Biochemist: The target is an F5/8 type C domain-containing protein, or one domain of it: MLRKQIIPASTRAGAAGERRPPDFKDVPAIATVLVTSESPEHPVDHLFDGQDGPGGTRWIASVDGAQELILAFDAPQTIREVRLESEEPHRSRTQVITLSLSRDGGNAYREILRQEFNFSSPGTTVQRETWSIPAEGATHLRLVIEPDKGGLACRATLTSLAIR

The starting design is an 86-residue minibinder: SSPALKALKAAADLAKRKAPAGYRLKFYIYESKDKEGGFPSKKPGEPGFDLIAERYDLKGNLLKKLEAPAYNQETAELLMENFAKQ

Where do they meet?

Structural biologist: Mainly along two target strands, Arg110 to Asn118 and Gln127 to Ser132. The binder's third strand pairs with the first through backbone hydrogen bonds from Leu63, Lys65 and Glu67, while its second helix lies against the other. Residues numbered above 100 are always the target's. All structures and effects on binding here are computed, and none is measured in a laboratory.

Biochemist: What happens with serine in place of Leu63 and glutamate in place of Leu79?

Structural biologist: That design comes out far behind in the prediction, with no reliable placement on the target. Leu63 bonds through its backbone to Asn118 and Gln127, and Leu79, in the helix, grazes Leu113, Ser132 and Ile133. Serine may support the strand poorly, or glutamate may bury a charge. The starting design remains the template for further replacements.

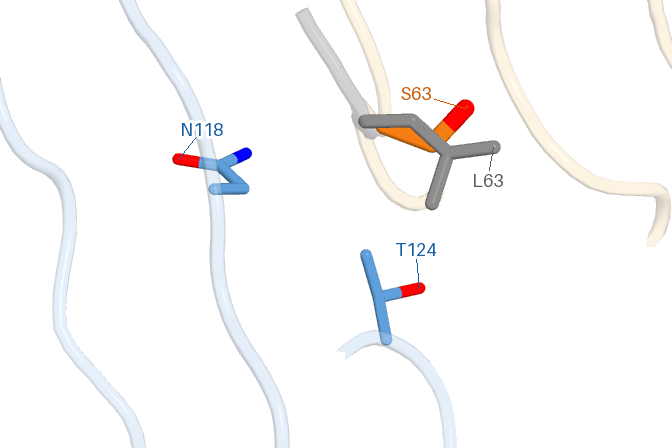
Serine in place of Leu63, overlaid on the earlier pose near Asn118 and Thr124, with the old side chain gray, the new one orange and target residues blue. Throughout, dashed lines are the polar contacts of just the one model drawn; the description keeps to bonds found in a majority of the models.

Biochemist: And valine in place of Ala68, with glutamate in place of Leu78?

Structural biologist: This pair is predicted to bind more tightly and becomes the template. Ala68 only brushes Ile112 and Leu113, whereas valine, larger and well suited to strands, rests against Leu113. Glu78 lies against Ser132 as leucine does, and Leu79 now reaches Trp131. Better hydrophobic packing is plausible, though neither replacement is tested alone.

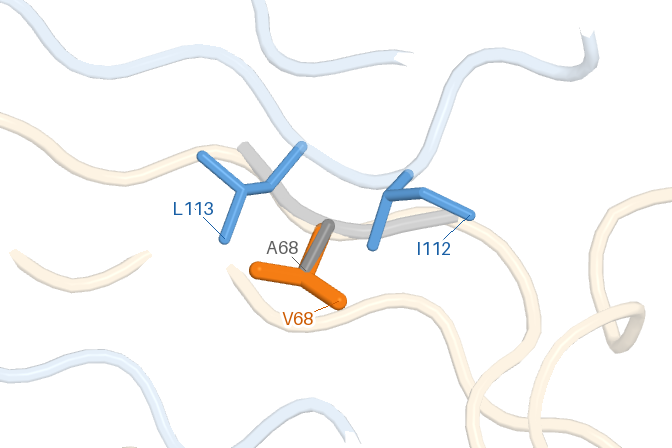
Valine in place of Ala68, with the target's Ile112 and Leu113.

Biochemist: How about tyrosine in place of Lys64 and glutamine in place of Glu78?

Structural biologist: They are computed to be strongly unfavorable, and no dependable pose emerges. Lys64 forms a salt bridge with Glu129 that tyrosine cannot make, a likelier cause than the modest change beside Ser132.

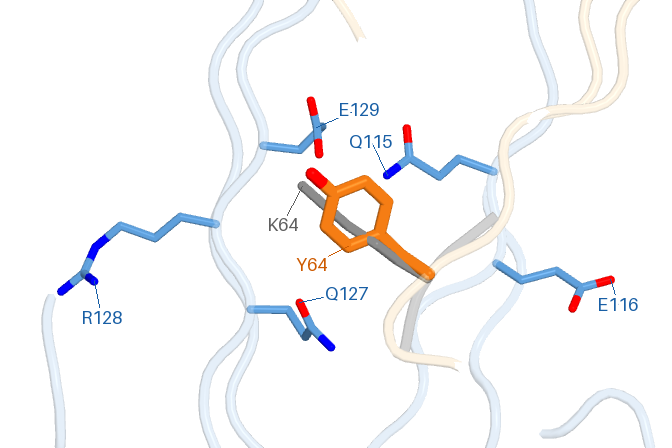
Tyrosine in place of Lys64, near the target's Gln115, Gln127 and Glu129.

Biochemist: What about tyrosine in place of Leu66 and proline in place of Glu67?

Structural biologist: The prediction puts that far behind, without a settled pose. Leu66 sits against Leu113 and Gln115, where tyrosine may be too bulky. Glu67 holds Arg114 by a salt bridge and backbone pairing, and proline has neither the charge nor an amide hydrogen.

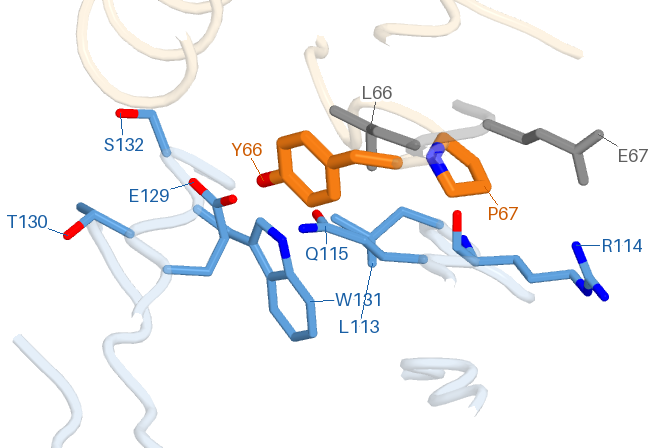
Tyrosine in place of Leu66 and proline in place of Glu67, overlaid on the earlier pose by Leu113, Arg114 and Gln115.

Biochemist: Suppose we put tyrosine in place of Pro40 and histidine in place of Asn82.

Structural biologist: Predicted binding is about the same, so the template stays. In the binder's loop, tyrosine trades proline's contacts with Ile112, Pro134 and Ala135 for packing and a hydrogen bond with Arg110. Histidine preserves asparagine's contact with Thr130 and hydrogen bond to Ser132. It looks like an even exchange.

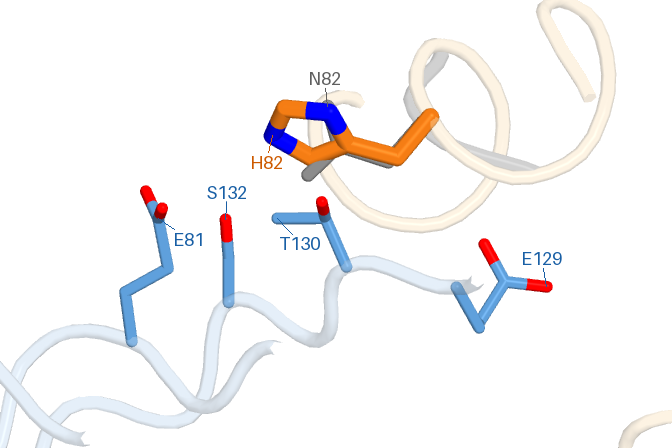
Histidine in place of Asn82, near the target's Glu129, Thr130 and Ser132.

Biochemist: And glutamine in place of Leu63, with methionine in place of Phe83?

Structural biologist: Those are predicted to destabilize the complex. Gln63 keeps the backbone bonds to Asn118 and Gln127, and Met83 loses only phenylalanine's glancing contact with Gln115 and Glu129. Hydrogen bonds even appear elsewhere, so the contacts don't explain the decline.

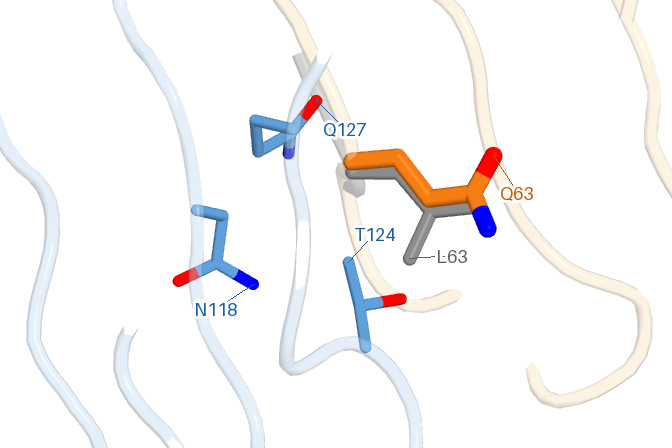
Glutamine in place of Leu63, with the target's Asn118, Thr124 and Gln127.

Biochemist: What does phenylalanine in place of Gly38 do, together with glutamine in place of Leu79?

Structural biologist: The design comes out ahead in the prediction and is the new template. Glycine makes no lasting contact, but Phe38 spreads over Leu101, Arg103, Arg110, Ile112 and Ala135, taking over the first three from Phe39. Gln79 exchanges leucine's packing on Trp131 for hydrogen bonds to the backbone of Thr130 and Ser132. A neutral amide can both donate and accept such bonds, which may suit this spot better than the earlier glutamate. Either replacement could supply the gain.

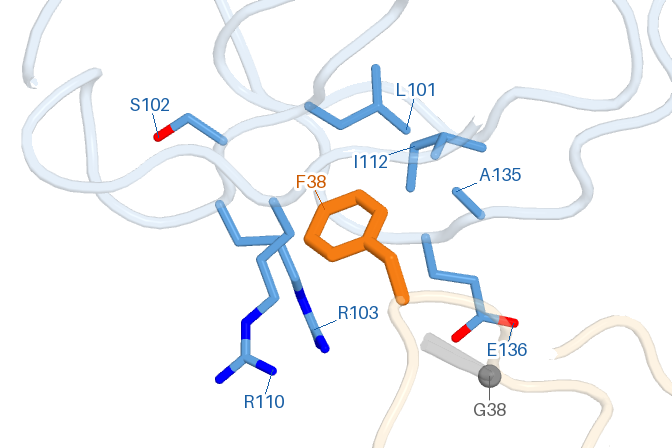
Phenylalanine in place of Gly38 near Leu101, Arg103, Arg110 and Ile112, with the old binder overlaid on the new pose.

Biochemist: How do threonine in place of Ser41 and arginine in place of Lys64 fare?

Structural biologist: They are predicted to bind much more weakly. Residue 41 skims Pro134 either way. Arginine keeps the Glu129 salt bridge and a bond to the Arg128 backbone, but leans on Gln127 instead of Phe117. The binder's Lys65, Tyr71 and Asn82 each lose a hydrogen bond. Positive charge alone may not suffice at 64.

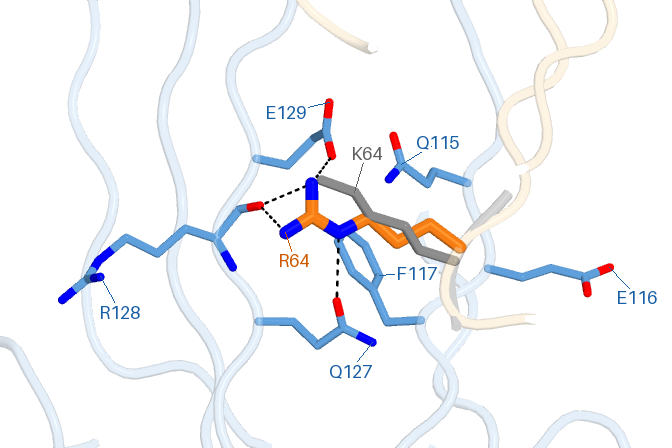
Arginine in place of Lys64, among the target's Phe117, Gln127, Arg128 and Glu129.

Biochemist: And glutamate in place of Lys64, with arginine in place of Tyr71?

Structural biologist: That is computed to be highly unfavorable, leaving the pose uncertain. Glutamate would face Glu129 with a like charge, and arginine removes the tyrosine that bonds to the Ser132 backbone. Both could hurt.

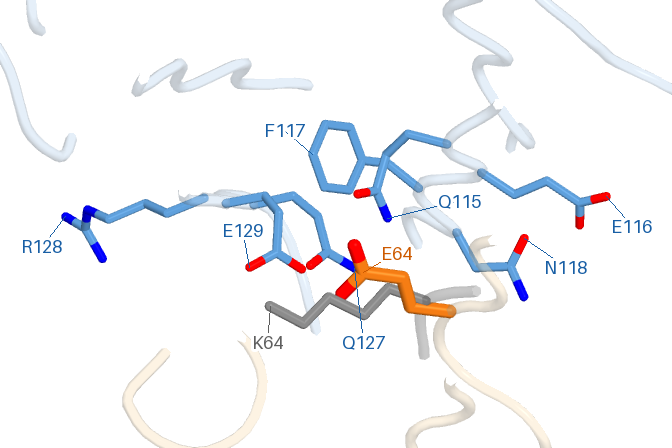
Glutamate in place of Lys64, overlaid on the earlier pose near Phe117, Arg128 and Glu129.

Biochemist: What if glycine goes in place of Phe38 and glutamate in place of Pro40?

Structural biologist: The prediction is essentially level, and the template keeps both its residues. Gly38 merely brushes Arg110, and Glu40 gives up proline's packing on Pro134, Ala135 and Glu136. The contacts don't explain why so much is dispensable, but the result cautions against crediting Phe38 for the earlier gain.

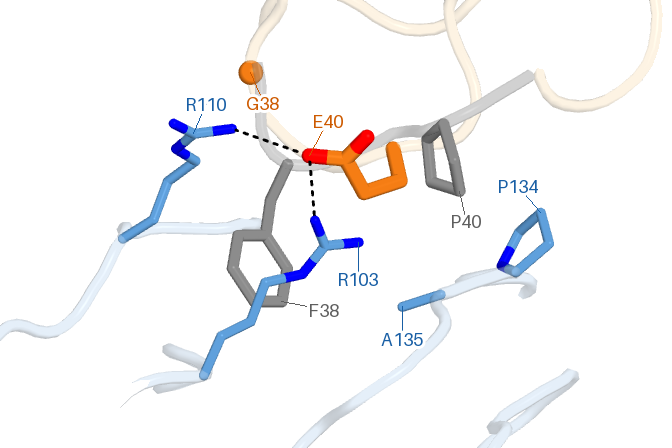
Glycine in place of Phe38 and glutamate in place of Pro40 near Arg110 and Pro134, with the old binder overlaid on the new pose.

Biochemist: And glutamate in place of Pro40, with lysine in place of Tyr71?

Structural biologist: This design falls far behind in the prediction and finds no convincing pose. Since Glu40 is tolerated alongside Gly38, suspicion falls on losing Tyr71 and its bond to Ser132. Both designs with a flexible, positive side chain there fare badly.

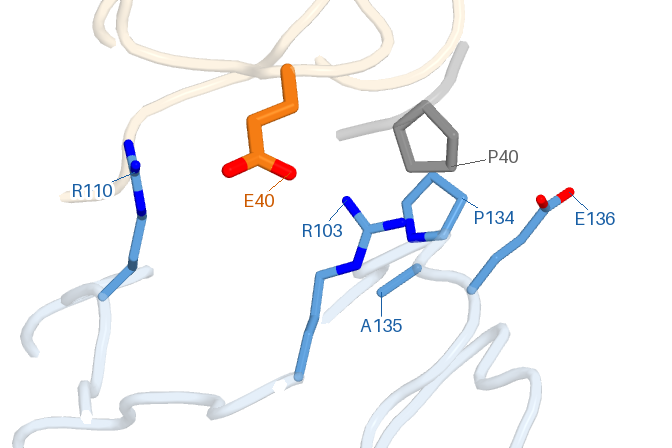
Glutamate in place of Pro40, overlaid on the earlier pose by Pro134, Ala135 and Glu136.

Biochemist: What about asparagine in place of Lys64 and tryptophan in place of Lys65?

Structural biologist: They are predicted to destabilize the complex severely, with no trustworthy pose. Asparagine is short and uncharged, so it cannot reproduce the Glu129 salt bridge. Lys65 pairs with the Glu116 backbone and lies against that acidic residue, probably a poorer setting for tryptophan.

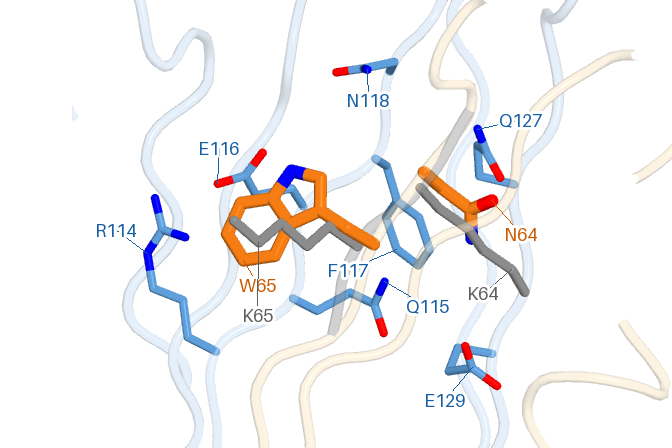
Asparagine in place of Lys64 and tryptophan in place of Lys65, overlaid on the earlier pose near Glu116, Phe117 and Glu129.

Biochemist: And asparagine in place of Glu36, with proline in place of Gly37?

Structural biologist: The pair is computed to be favorable and carries forward as the template. Asn36 settles against Arg110, which glutamate only grazes. Pro37 lightly touches Arg103 and Arg110, where glycine has no steady contact. Proline may stiffen the loop, though the two effects can't be separated.

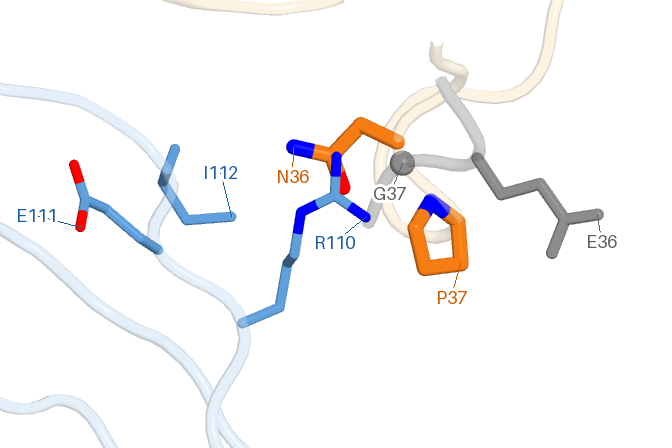
Asparagine in place of Glu36 and proline in place of Gly37, beside the target's Arg110, Glu111 and Ile112.

Biochemist: How about glutamate in place of both Asn36 and Phe39?

Structural biologist: Weaker binding is predicted. Residue 36 swaps packing on Arg110 for a backbone hydrogen bond to it. Phe39 covers Ile112, Ile133 and Pro134, while glutamate makes only faint contacts nearby. A charge probably suits that nonpolar patch poorly, although undoing Asn36 may also cost something.

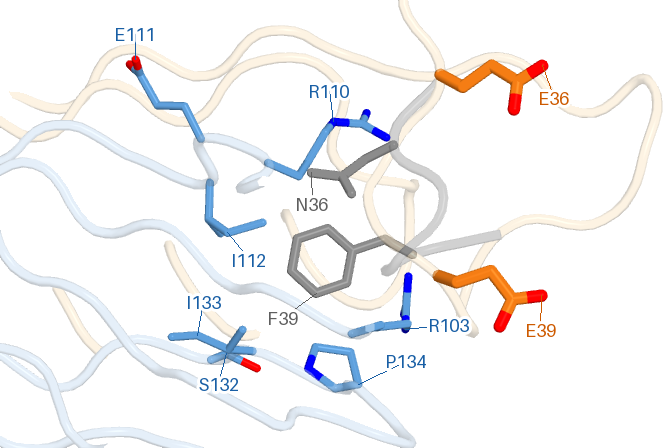
Glutamate in place of Asn36 and Phe39, near the target's Arg110, Ile112, Ile133 and Pro134.

Biochemist: And arginine in place of Phe39, with serine in place of Thr75?

Structural biologist: It comes out far behind in the prediction. Arg39 makes no persistent contact, and serine, lacking threonine's methyl group, loosens the helix's packing on Ser132 and Pro134. Asn36's contact and Tyr71's hydrogen bond also disappear. Charge of either sign seems unwelcome at 39.

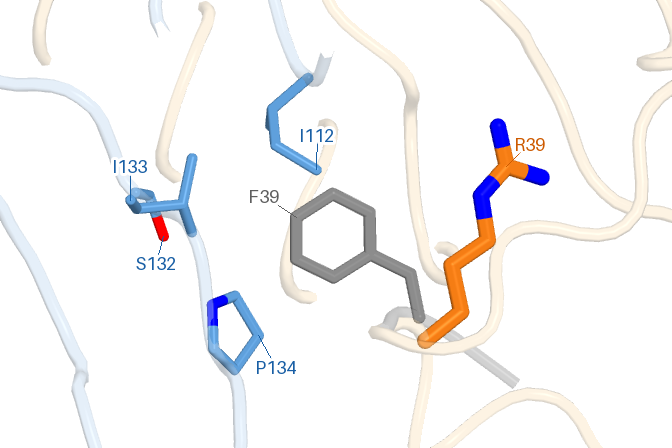
Arginine in place of Phe39, with the target's Ile112, Ile133 and Pro134.

Biochemist: Which design is best overall?

Structural biologist: The one carrying Asn36, Pro37, Phe38, Val68, Glu78 and Gln79. It is predicted to bind far more tightly than the start, with a confidently modelled interface. Its sequence is: SSPALKALKAAADLAKRKAPAGYRLKFYIYESKDKNPFFPSKKPGEPGFDLIAERYDLKGNLLKKLEVPAYNQETAEEQMENFAKQ

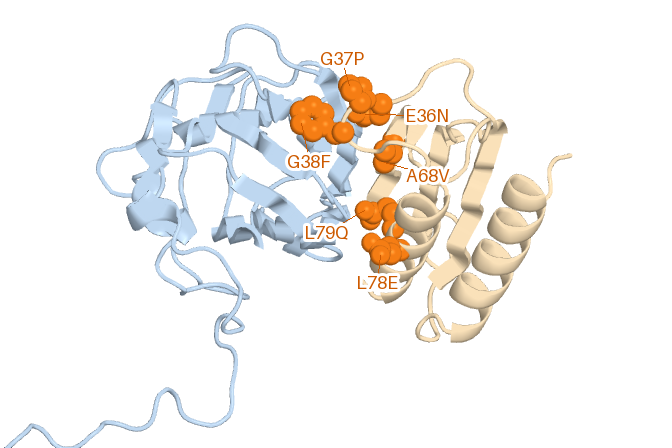
The final complex, with the target pale blue, the binder pale orange and side chains differing from the start as orange spheres.

Biochemist: So what does this target want from a binder?

Structural biologist: The predictions favor a strand at 63 to 67 paired with the target's Arg114 to Asn118, with lysine at 64 for Glu129 and glutamate at 67 for Arg114. They favor nonpolar side chains at 66 and 68 against Leu113, and phenylalanine at 39 over Ile112, Ile133 and Pro134. Around Thr130 and Ser132, they favor hydrogen-bonding groups such as Tyr71, Glu78, Gln79 and Asn82. The loop does well with Asn36 and Pro37 together, while 38 and 40 look more forgiving.

Because replacements come in pairs, individual blame is inferred. Still, the predictions argue against replacing Lys64, even with arginine, and against proline in the pairing strand, bulky aromatics at 65 or 66, polar residues at 63, positive charge at 71 and any charge at 39.